# A helical minibinder against a Mycolicibacterium BadM/Rrf2 regulator

This site mixes leucine and phenylalanine with arginine, glutamate and exposed backbone. A binder must cover the greasy parts without stranding the polar ones away from water. The target is a BadM/Rrf2 family transcriptional regulator from Mycolicibacterium, possibly a single domain of it, and the binder has 87 residues. All structures and binding effects here are computed, not measured.

Target: MTLSYGNGHAERSAALFNNRHLVAVVGAIAQIRNNDEFTTRRIAVATSLPDSLVRPVIQRLFTAGILEEVHRSPGPRGATYFRTAEKTGWAELKALCRTVSKGDV

Starting binder: QKLSKEIEKLLKKEEKEFSEVFGESLANIVRELEKRKENASPESLRKLMKYAIRFMVKLYKKPSKYGKKAAKEFLKAFKKFLKKLLQ

Backbone model:
Amino acid sequence: MTLSYGNGHAERSAALFNNRHLVAVVGAIAQIRNNDEFTTRRIAVATSLPDSLVRPVIQRLFTAGILEEVHRSPGPRGATYFRTAEKTGWAELKALCRTVSKGDV
Amino acid sequence: QKLSKEIEKLLKKEEKEFSEVFGESLANIVRELEKRKENASPESLRKLMKYAIRFMVKLYKKPSKYGKKAAKEFLKAFKKFLKKLLQ
């Protein structure tokens, strides 16, 4: 079956996850090797999206337990570092988003 | 092999409570999808269903209260997504 719901993954992301950017954000996180830690800023750069659009997605994934907080840089405005948590559905979410992103096979 | 049979087999293997609560709703959608002669890639639909179900099961089995809520909300969105594919 060709997944022909809309022409881009943003439309499919909005339909499936109620957020136009979740599929792209998950894709960017999936490119990070060996479960290395990352910040919102790193994902924003990788997706070419503003921090303000990426941060809510990261927070949603953290609240859902898909991401875990690793540490926070010193200071009142220090960056929060995340990584994917084990046995949380991350592998399944990644595979789902990859399937949705292709559209056609 | 029929997608509905594959999905029923998958649901039998997954968490019992999840299957009892959500299994009929998912099975109904799969039967509607199978009625469409225009399924251009059954493999893509099969993968989509498999990964979505396993994702929901993983959320549902989490010890936190957020897992079950997240699984329910995802199922609602997933059903709407599948209905759009039927159009």

The binder presents its third and fourth helices to the target. On helix 3, Y51 lies against target A95 and L96, F55 covers target E92 and L93, and K58 forms a salt bridge with that glutamate. On helix 4, F74, F78 and F81 gather around target L16.

Every change is to the binder. Each design is built on, and compared with, the best so far, called the baseline.

## 1. N39Q, L48Y, Y66F, F78Y

Engineered into the baseline, these changes loosen predicted binding. Binder N39, L48 and Y66 only graze the target, while F78 rests on target L16. The new tyrosines could crowd a largely apolar surface or bury hydroxyls there, but the variant has no reliable pose to confirm this.

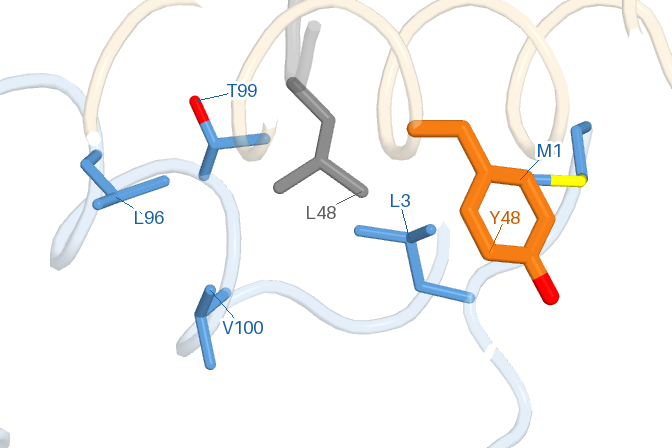
L48Y, overlaid on the earlier pose near target L96, T99 and V100, with the old side chain gray, the new one orange and target residues blue. Here and below, any dashes link polar atoms that lie close in one sampled model; the description keeps to bonds found in a majority of the models.

## 2. Y51V, F55V, F74A, L85V

Compared with the baseline, this set produces looser predicted binding. Every side chain shrinks, including binder F74, which spans target L16, F17 and L96, and L85, which meets target L3. The complex becomes uncertain, plausibly because so much hydrophobic surface goes at once.

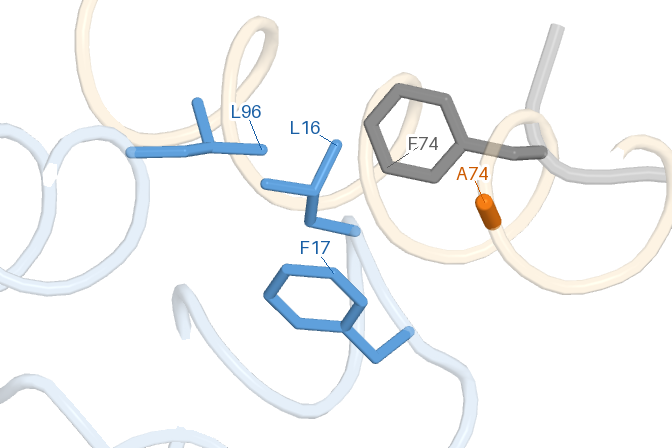
F74A, overlaid on the earlier pose beside target L16, F17 and L96.

## 3. A52W, F55W

The double tryptophan mutant should bind less avidly than the baseline. Binder A52 skims target L96, and F55, one turn along, already covers target L93. No dependable pose emerges; two indoles may need more room than this face offers.

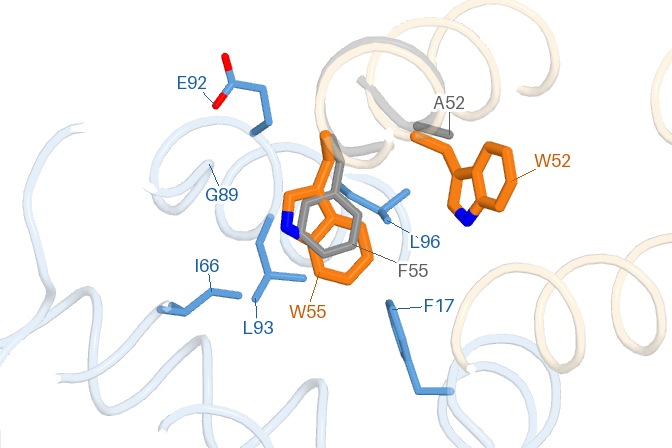
F55W and A52W among target E92, L93 and L96.

## 4. L59N, K84L

Predicted binding by this variant trails the baseline's. Binder L59 brushes target A64, and K84 has no steady partner. The variant cannot be placed with confidence, and these sparse contacts do not explain why.

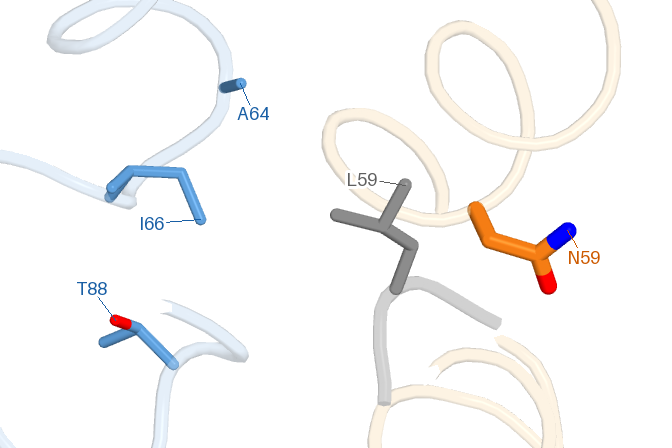
L59N, overlaid on the earlier pose near target A64, I66 and T88.

## 5. L45V, F55I

Introducing this pair weakens predicted binding. Binder L45 lies against target M1, and F55 against target E92 and L93. Both replacements stay hydrophobic, yet the pose is unresolved. Shorter, beta-branched side chains may lack the reach, and they suit a helix less well.

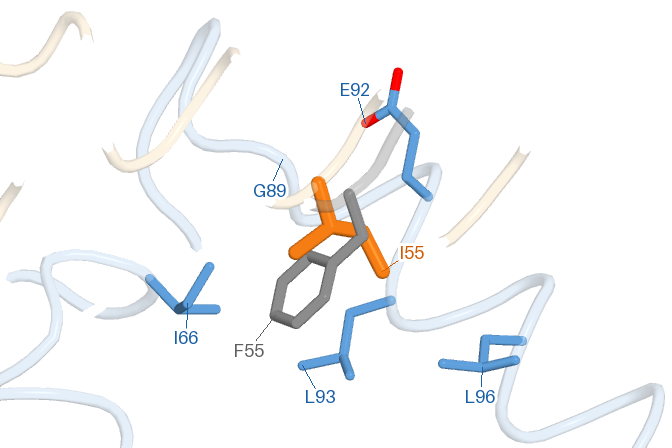
F55I beside target E92, L93 and L96.

## 6. F55V, F74L

Set against the baseline, these changes give looser computed binding. They remove the binder's rings from target L93 and from the patch of target L16, F17 and L96. The model settles on no firm pose, suggesting that greasiness alone cannot replace this pair of broad, flat side chains.

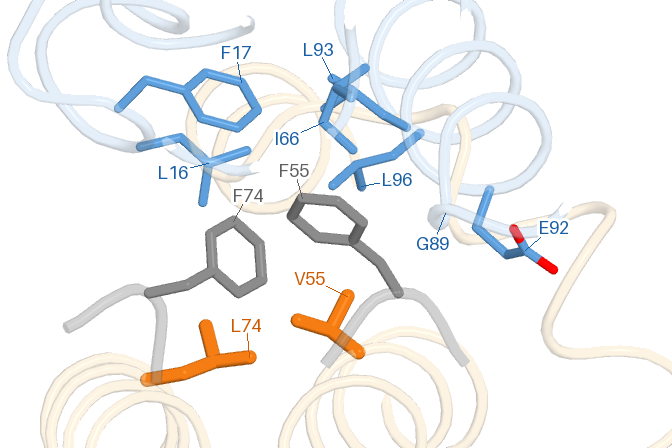
F55V and F74L, overlaid on the earlier pose near target L16, F17, L93 and L96.

## 7. L48E, R54Y

This mutant is expected to bind less avidly than the baseline. Binder L48 lightly touches target L96, T99 and V100, an unwelcoming setting for a carboxylate. Replacing binder R54 also removes a positive charge near target E92. Either could cost, but the variant's contacts are uncertain.

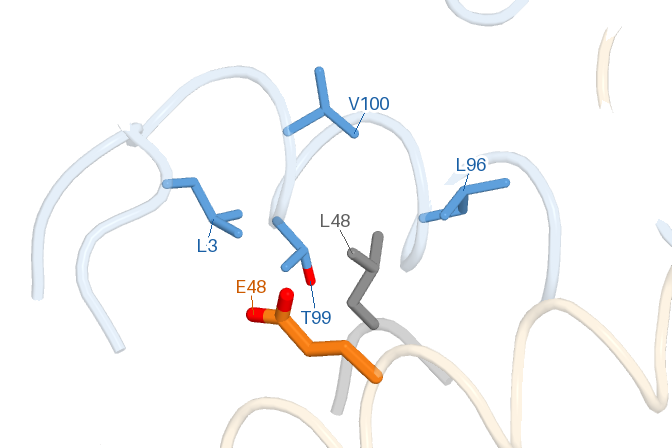
L48E, overlaid on the earlier pose near target L96, T99 and V100.

## 8. F74V, F78L

Modelled binding by this variant falls behind the baseline's. Both original rings on binder helix 4 touch target L16, and the smaller replacements yield no trustworthy pose. They may leave that leucine poorly covered.

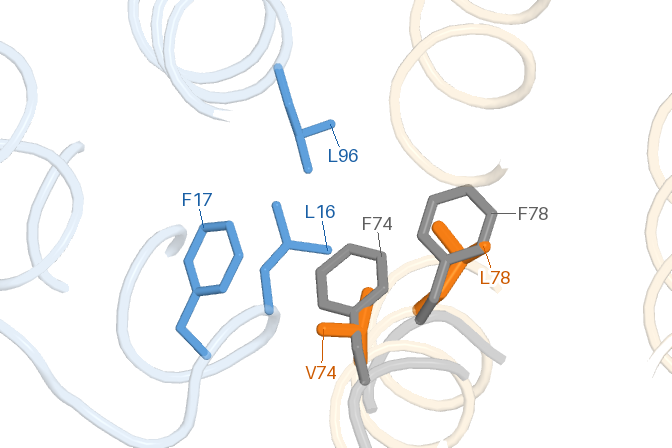
F74V and F78L around target L16, F17 and L96.

## 9. K62E, F78M

Built into the baseline, these changes loosen predicted binding. The binder's loop residue K62 hydrogen-bonds to the backbone of target A64 and leans on target T88. A glutamate side chain cannot donate such a bond, and methionine replaces a rigid ring at target L16 with a flexible chain. Without a credible pose, both explanations are tentative.

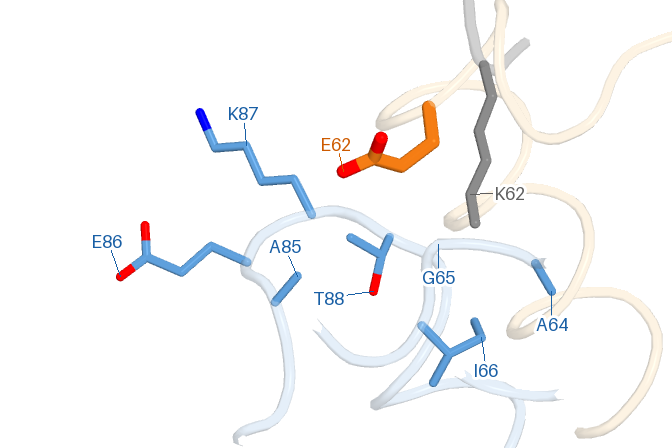
K62E, overlaid on the earlier pose near target A64 and T88.

## 10. S44E

S44E, compared with the baseline, produces tighter predicted binding. On binder helix 3, the serine grazes target M1, T99 and V105; the glutamate grazes target L3, T99 and K102. Binder F81 also gains target A15. Glutamate favors helices more than serine does and may be drawn to the lysine, though no salt bridge appears. This design becomes the baseline.

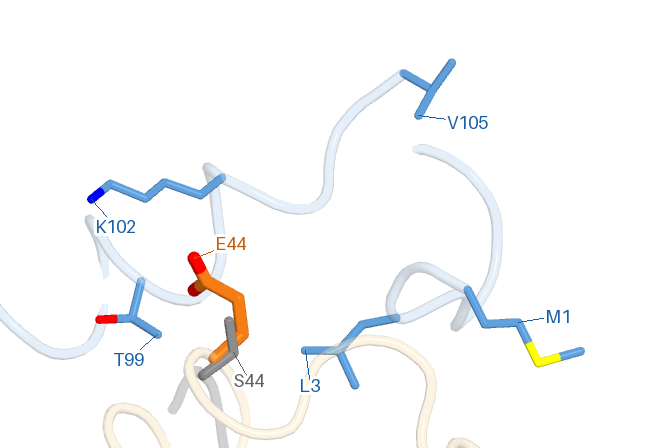
S44E near target L3, T99 and K102.

## 11. A70F, A77N

This mutant should bind far more avidly than the baseline. Binder A70 has no steady contact, whereas F70 reaches target F17, R60 and A64. One ring can thus meet both an aromatic neighbor and an arginine. Binder A77 only skims target A15 and L16, whereas N77 lies against L16 and hydrogen-bonds to its backbone.

Elsewhere, binder E73 forms a salt bridge with target R60, and binder L59 and Y66 settle against target I66 and T63 respectively. Binder F55 loses target E92, and F81 loses target A15. The gain probably reflects a broader grip by helix 4, though the two changes cannot be credited separately. Both are carried forward.

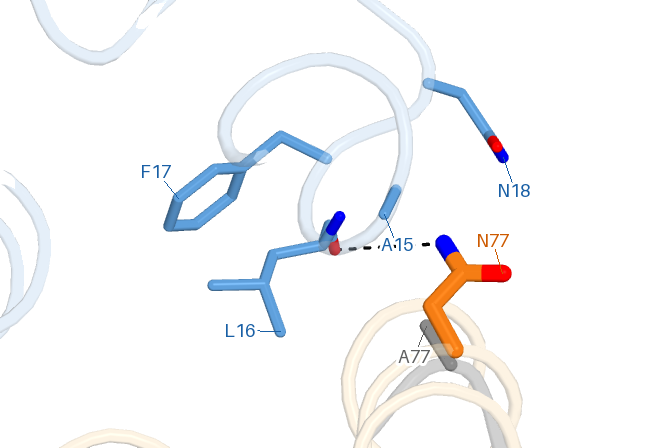
A77N beside target A15, L16, F17 and N18.

## 12. L59I, K62T

Predicted binding by this variant resembles the baseline's. Binder I59 meets target I66 as the leucine does. Binder T62 stays against target T88 but gives up the lysine's hydrogen bond to that residue's backbone and its contact with target A64 and G65. A new bond from binder S64 to the backbone of target A64 may compensate. The baseline stands.

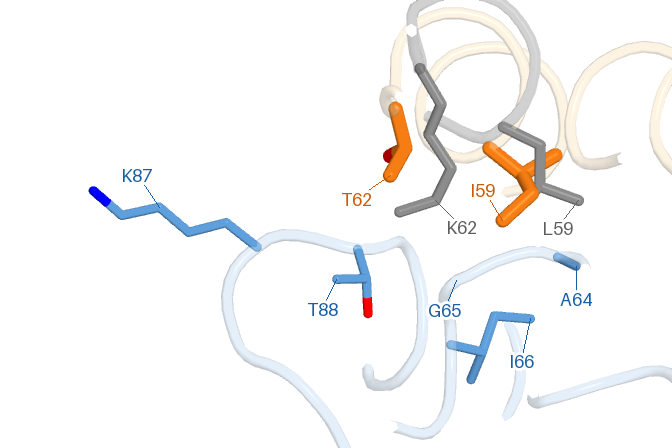
K62T and L59I near target A64, I66 and T88.

## 13. E44V, A52L

Engineered into the baseline, this pair loosens predicted binding. Binder position 44 shifts from target M1 to V105, while L52, despite its bulk, still only grazes target L96. Binder F55 gains contact, but N77 loses its bond to the backbone of target L16. That loss may contribute, though it need not be the cause.

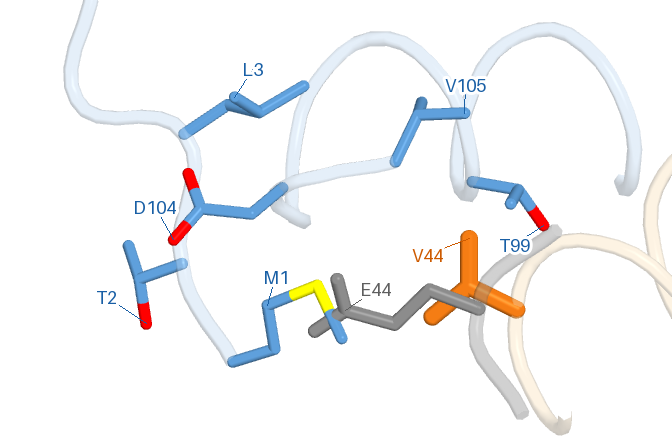
E44V near target M1 and V105.

## 14. E44G, F70L

Compared with the baseline, these changes produce roughly equivalent predicted binding. Binder G44 loses target M1, and L70 keeps target A64 but not F17 or R60. The binder's E73 salt bridge and N77 hydrogen bond also disappear. New contacts from binder L48 and L85 to target V105 may offset this, so those polar links seem dispensable here. Neither change is kept.

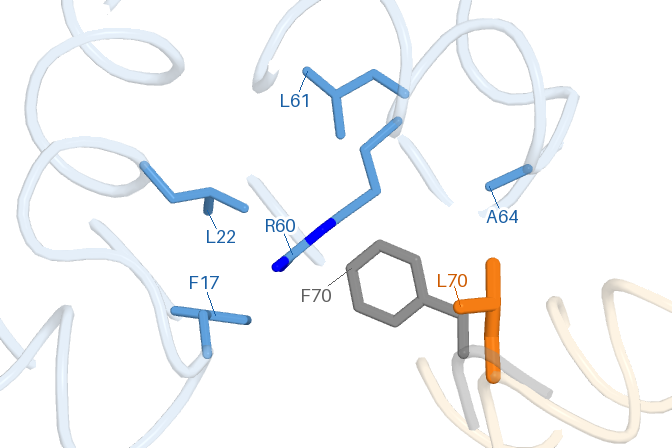
F70L beside target F17, R60 and A64.

## 15. A52I, F55M, F70Y, F81W

This mutant should bind much less avidly than the baseline. Binder A52 grows beside target L96, and F55 loses the ring that meets target I66 and L93. Binder F70 gains a hydroxyl near target F17, and F81 enlarges beside target Y5, R12 and L16. No convincing pose results; crowding is plausible, but no single change can be blamed.

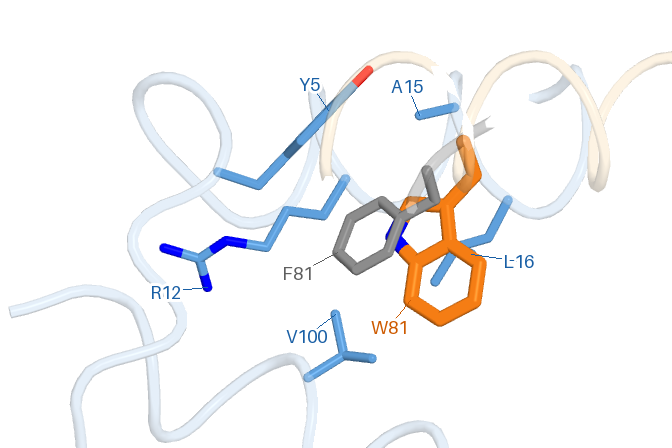
F81W, overlaid on the earlier pose near target Y5, R12 and L16.

## 16. E8L, Y51N

Computed binding by this variant is about level with the baseline's. Position 8, on binder helix 1, has no steady target contact in either form. Binder N51 keeps target L96 but loses A95, while binder F55 takes over from F74 at target L96. The large ring at 51 therefore seems unnecessary. The baseline is unchanged.

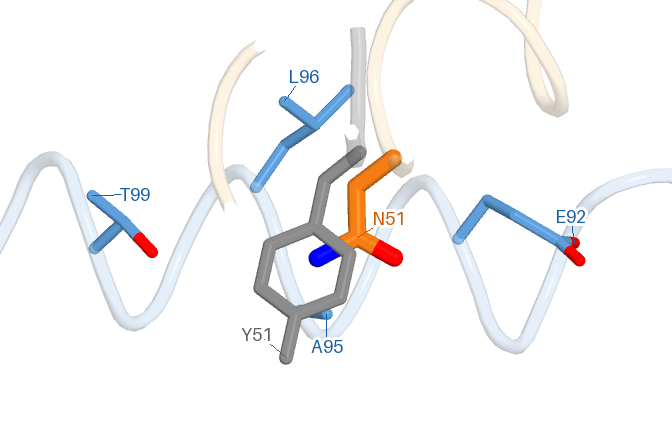
Y51N beside target A95 and L96.

## 17. S41N, E44A, Y51A, F81Y

Added to the baseline, these changes tighten predicted binding. In a binder loop, S41 merely brushes target T2, but N41 hydrogen-bonds to the backbone of target D104. Binder A44 trades target M1 for D104 and V105, and binder L48 also reaches V105.

Binder A51 retains target L96, and F55 gains target E92 and L96 while releasing I66. Binder Y81 keeps target R12 and L16 but loses Y5. Smaller side chains may let helix 3 seat more closely, though no change is isolated. All four enter the baseline.

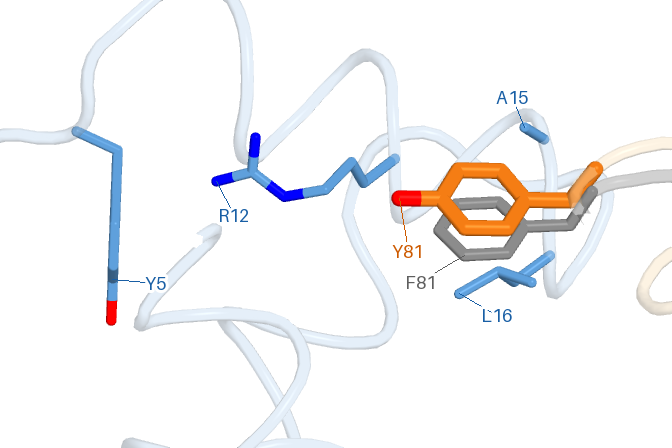
F81Y beside target Y5, R12 and L16.

## 18. A44K, L45F, Y66N, F74Y

Relative to the baseline, this set produces far looser predicted binding. Binder K44 keeps target V105 but loses D104, and F70 loses target L61. Binder positions 45, 66 and 74 keep their partners, so the contacts hardly explain so large a drop. One possibility is the cost of burying the new Y74 hydroxyl among target L16, F17 and L96.

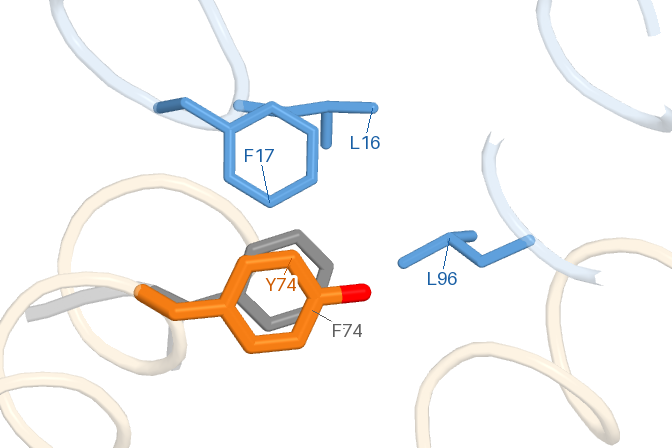
F74Y among target L16, F17 and L96.

## 19. I7E, K62L

This mutant should bind more avidly than the baseline. Position 7, on binder helix 1, has no steady target contact before or after. Binder K62, by now resting on target G65, gives way to a leucine against target T88, which may suit that threonine's methyl group.

Binder F55 gains target F17, S64 bonds to the backbone of target T63, and N77 adds a hydrogen bond to target N18. Binder F70 loses target L61 and A64. The leucine is the likelier contributor, but it is not tested alone. Both changes are kept.

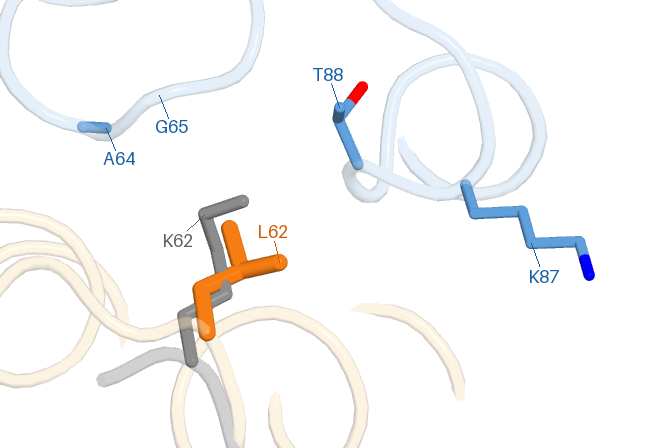
K62L near target G65 and T88.

## The best design and what the target wants

Design 19 is the best overall, with a confidently modelled interface and much stronger predicted binding than the start. It carries I7E, S41N, S44A, Y51A, K62L, A70F, A77N and F81Y.

Final binder: QKLSKEEEKLLKKEEKEFSEVFGESLANIVRELEKRKENANPEALRKLMKAAIRFMVKLYKLPSKYGKKFAKEFLKNFKKYLKKLLQ

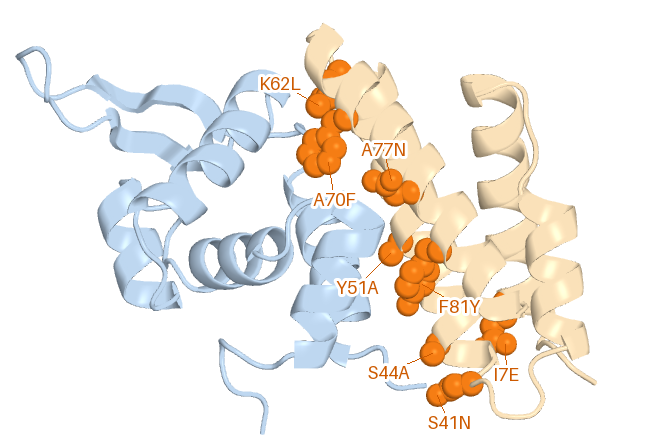
The final complex, with the target pale blue, the binder pale orange and side chains that differ from the start as orange spheres.

The predictions favor phenylalanine at binder 55 and 74, together covering target L16, F17, L93 and L96. Every design replacing either fares worse, as does every replacement of F78, although always alongside other changes.

Around that core, they favor binder F70 against target F17 and R60, E73 paired with R60, and an amide at 77 to bond with target N18 and the L16 backbone. Leucine at 70 is tolerated in one combination. Phenylalanine or tyrosine at binder 81 covers target L16.

On helix 3 and the following loop, the favored arrangement puts binder L48 on target T99, K58 along target K87 to E92, an aliphatic residue at 59 on target I66, and leucine at 62 on target T88. Binder S64 and Y66 engage target T63, and alanine suffices at 51.

The predictions discourage added bulk at binder 52, acids at 48 or 62, and a hydroxyl at 74, though each is seen only in combination. Overall, they favor keeping the central phenylalanines and extending the interface around them.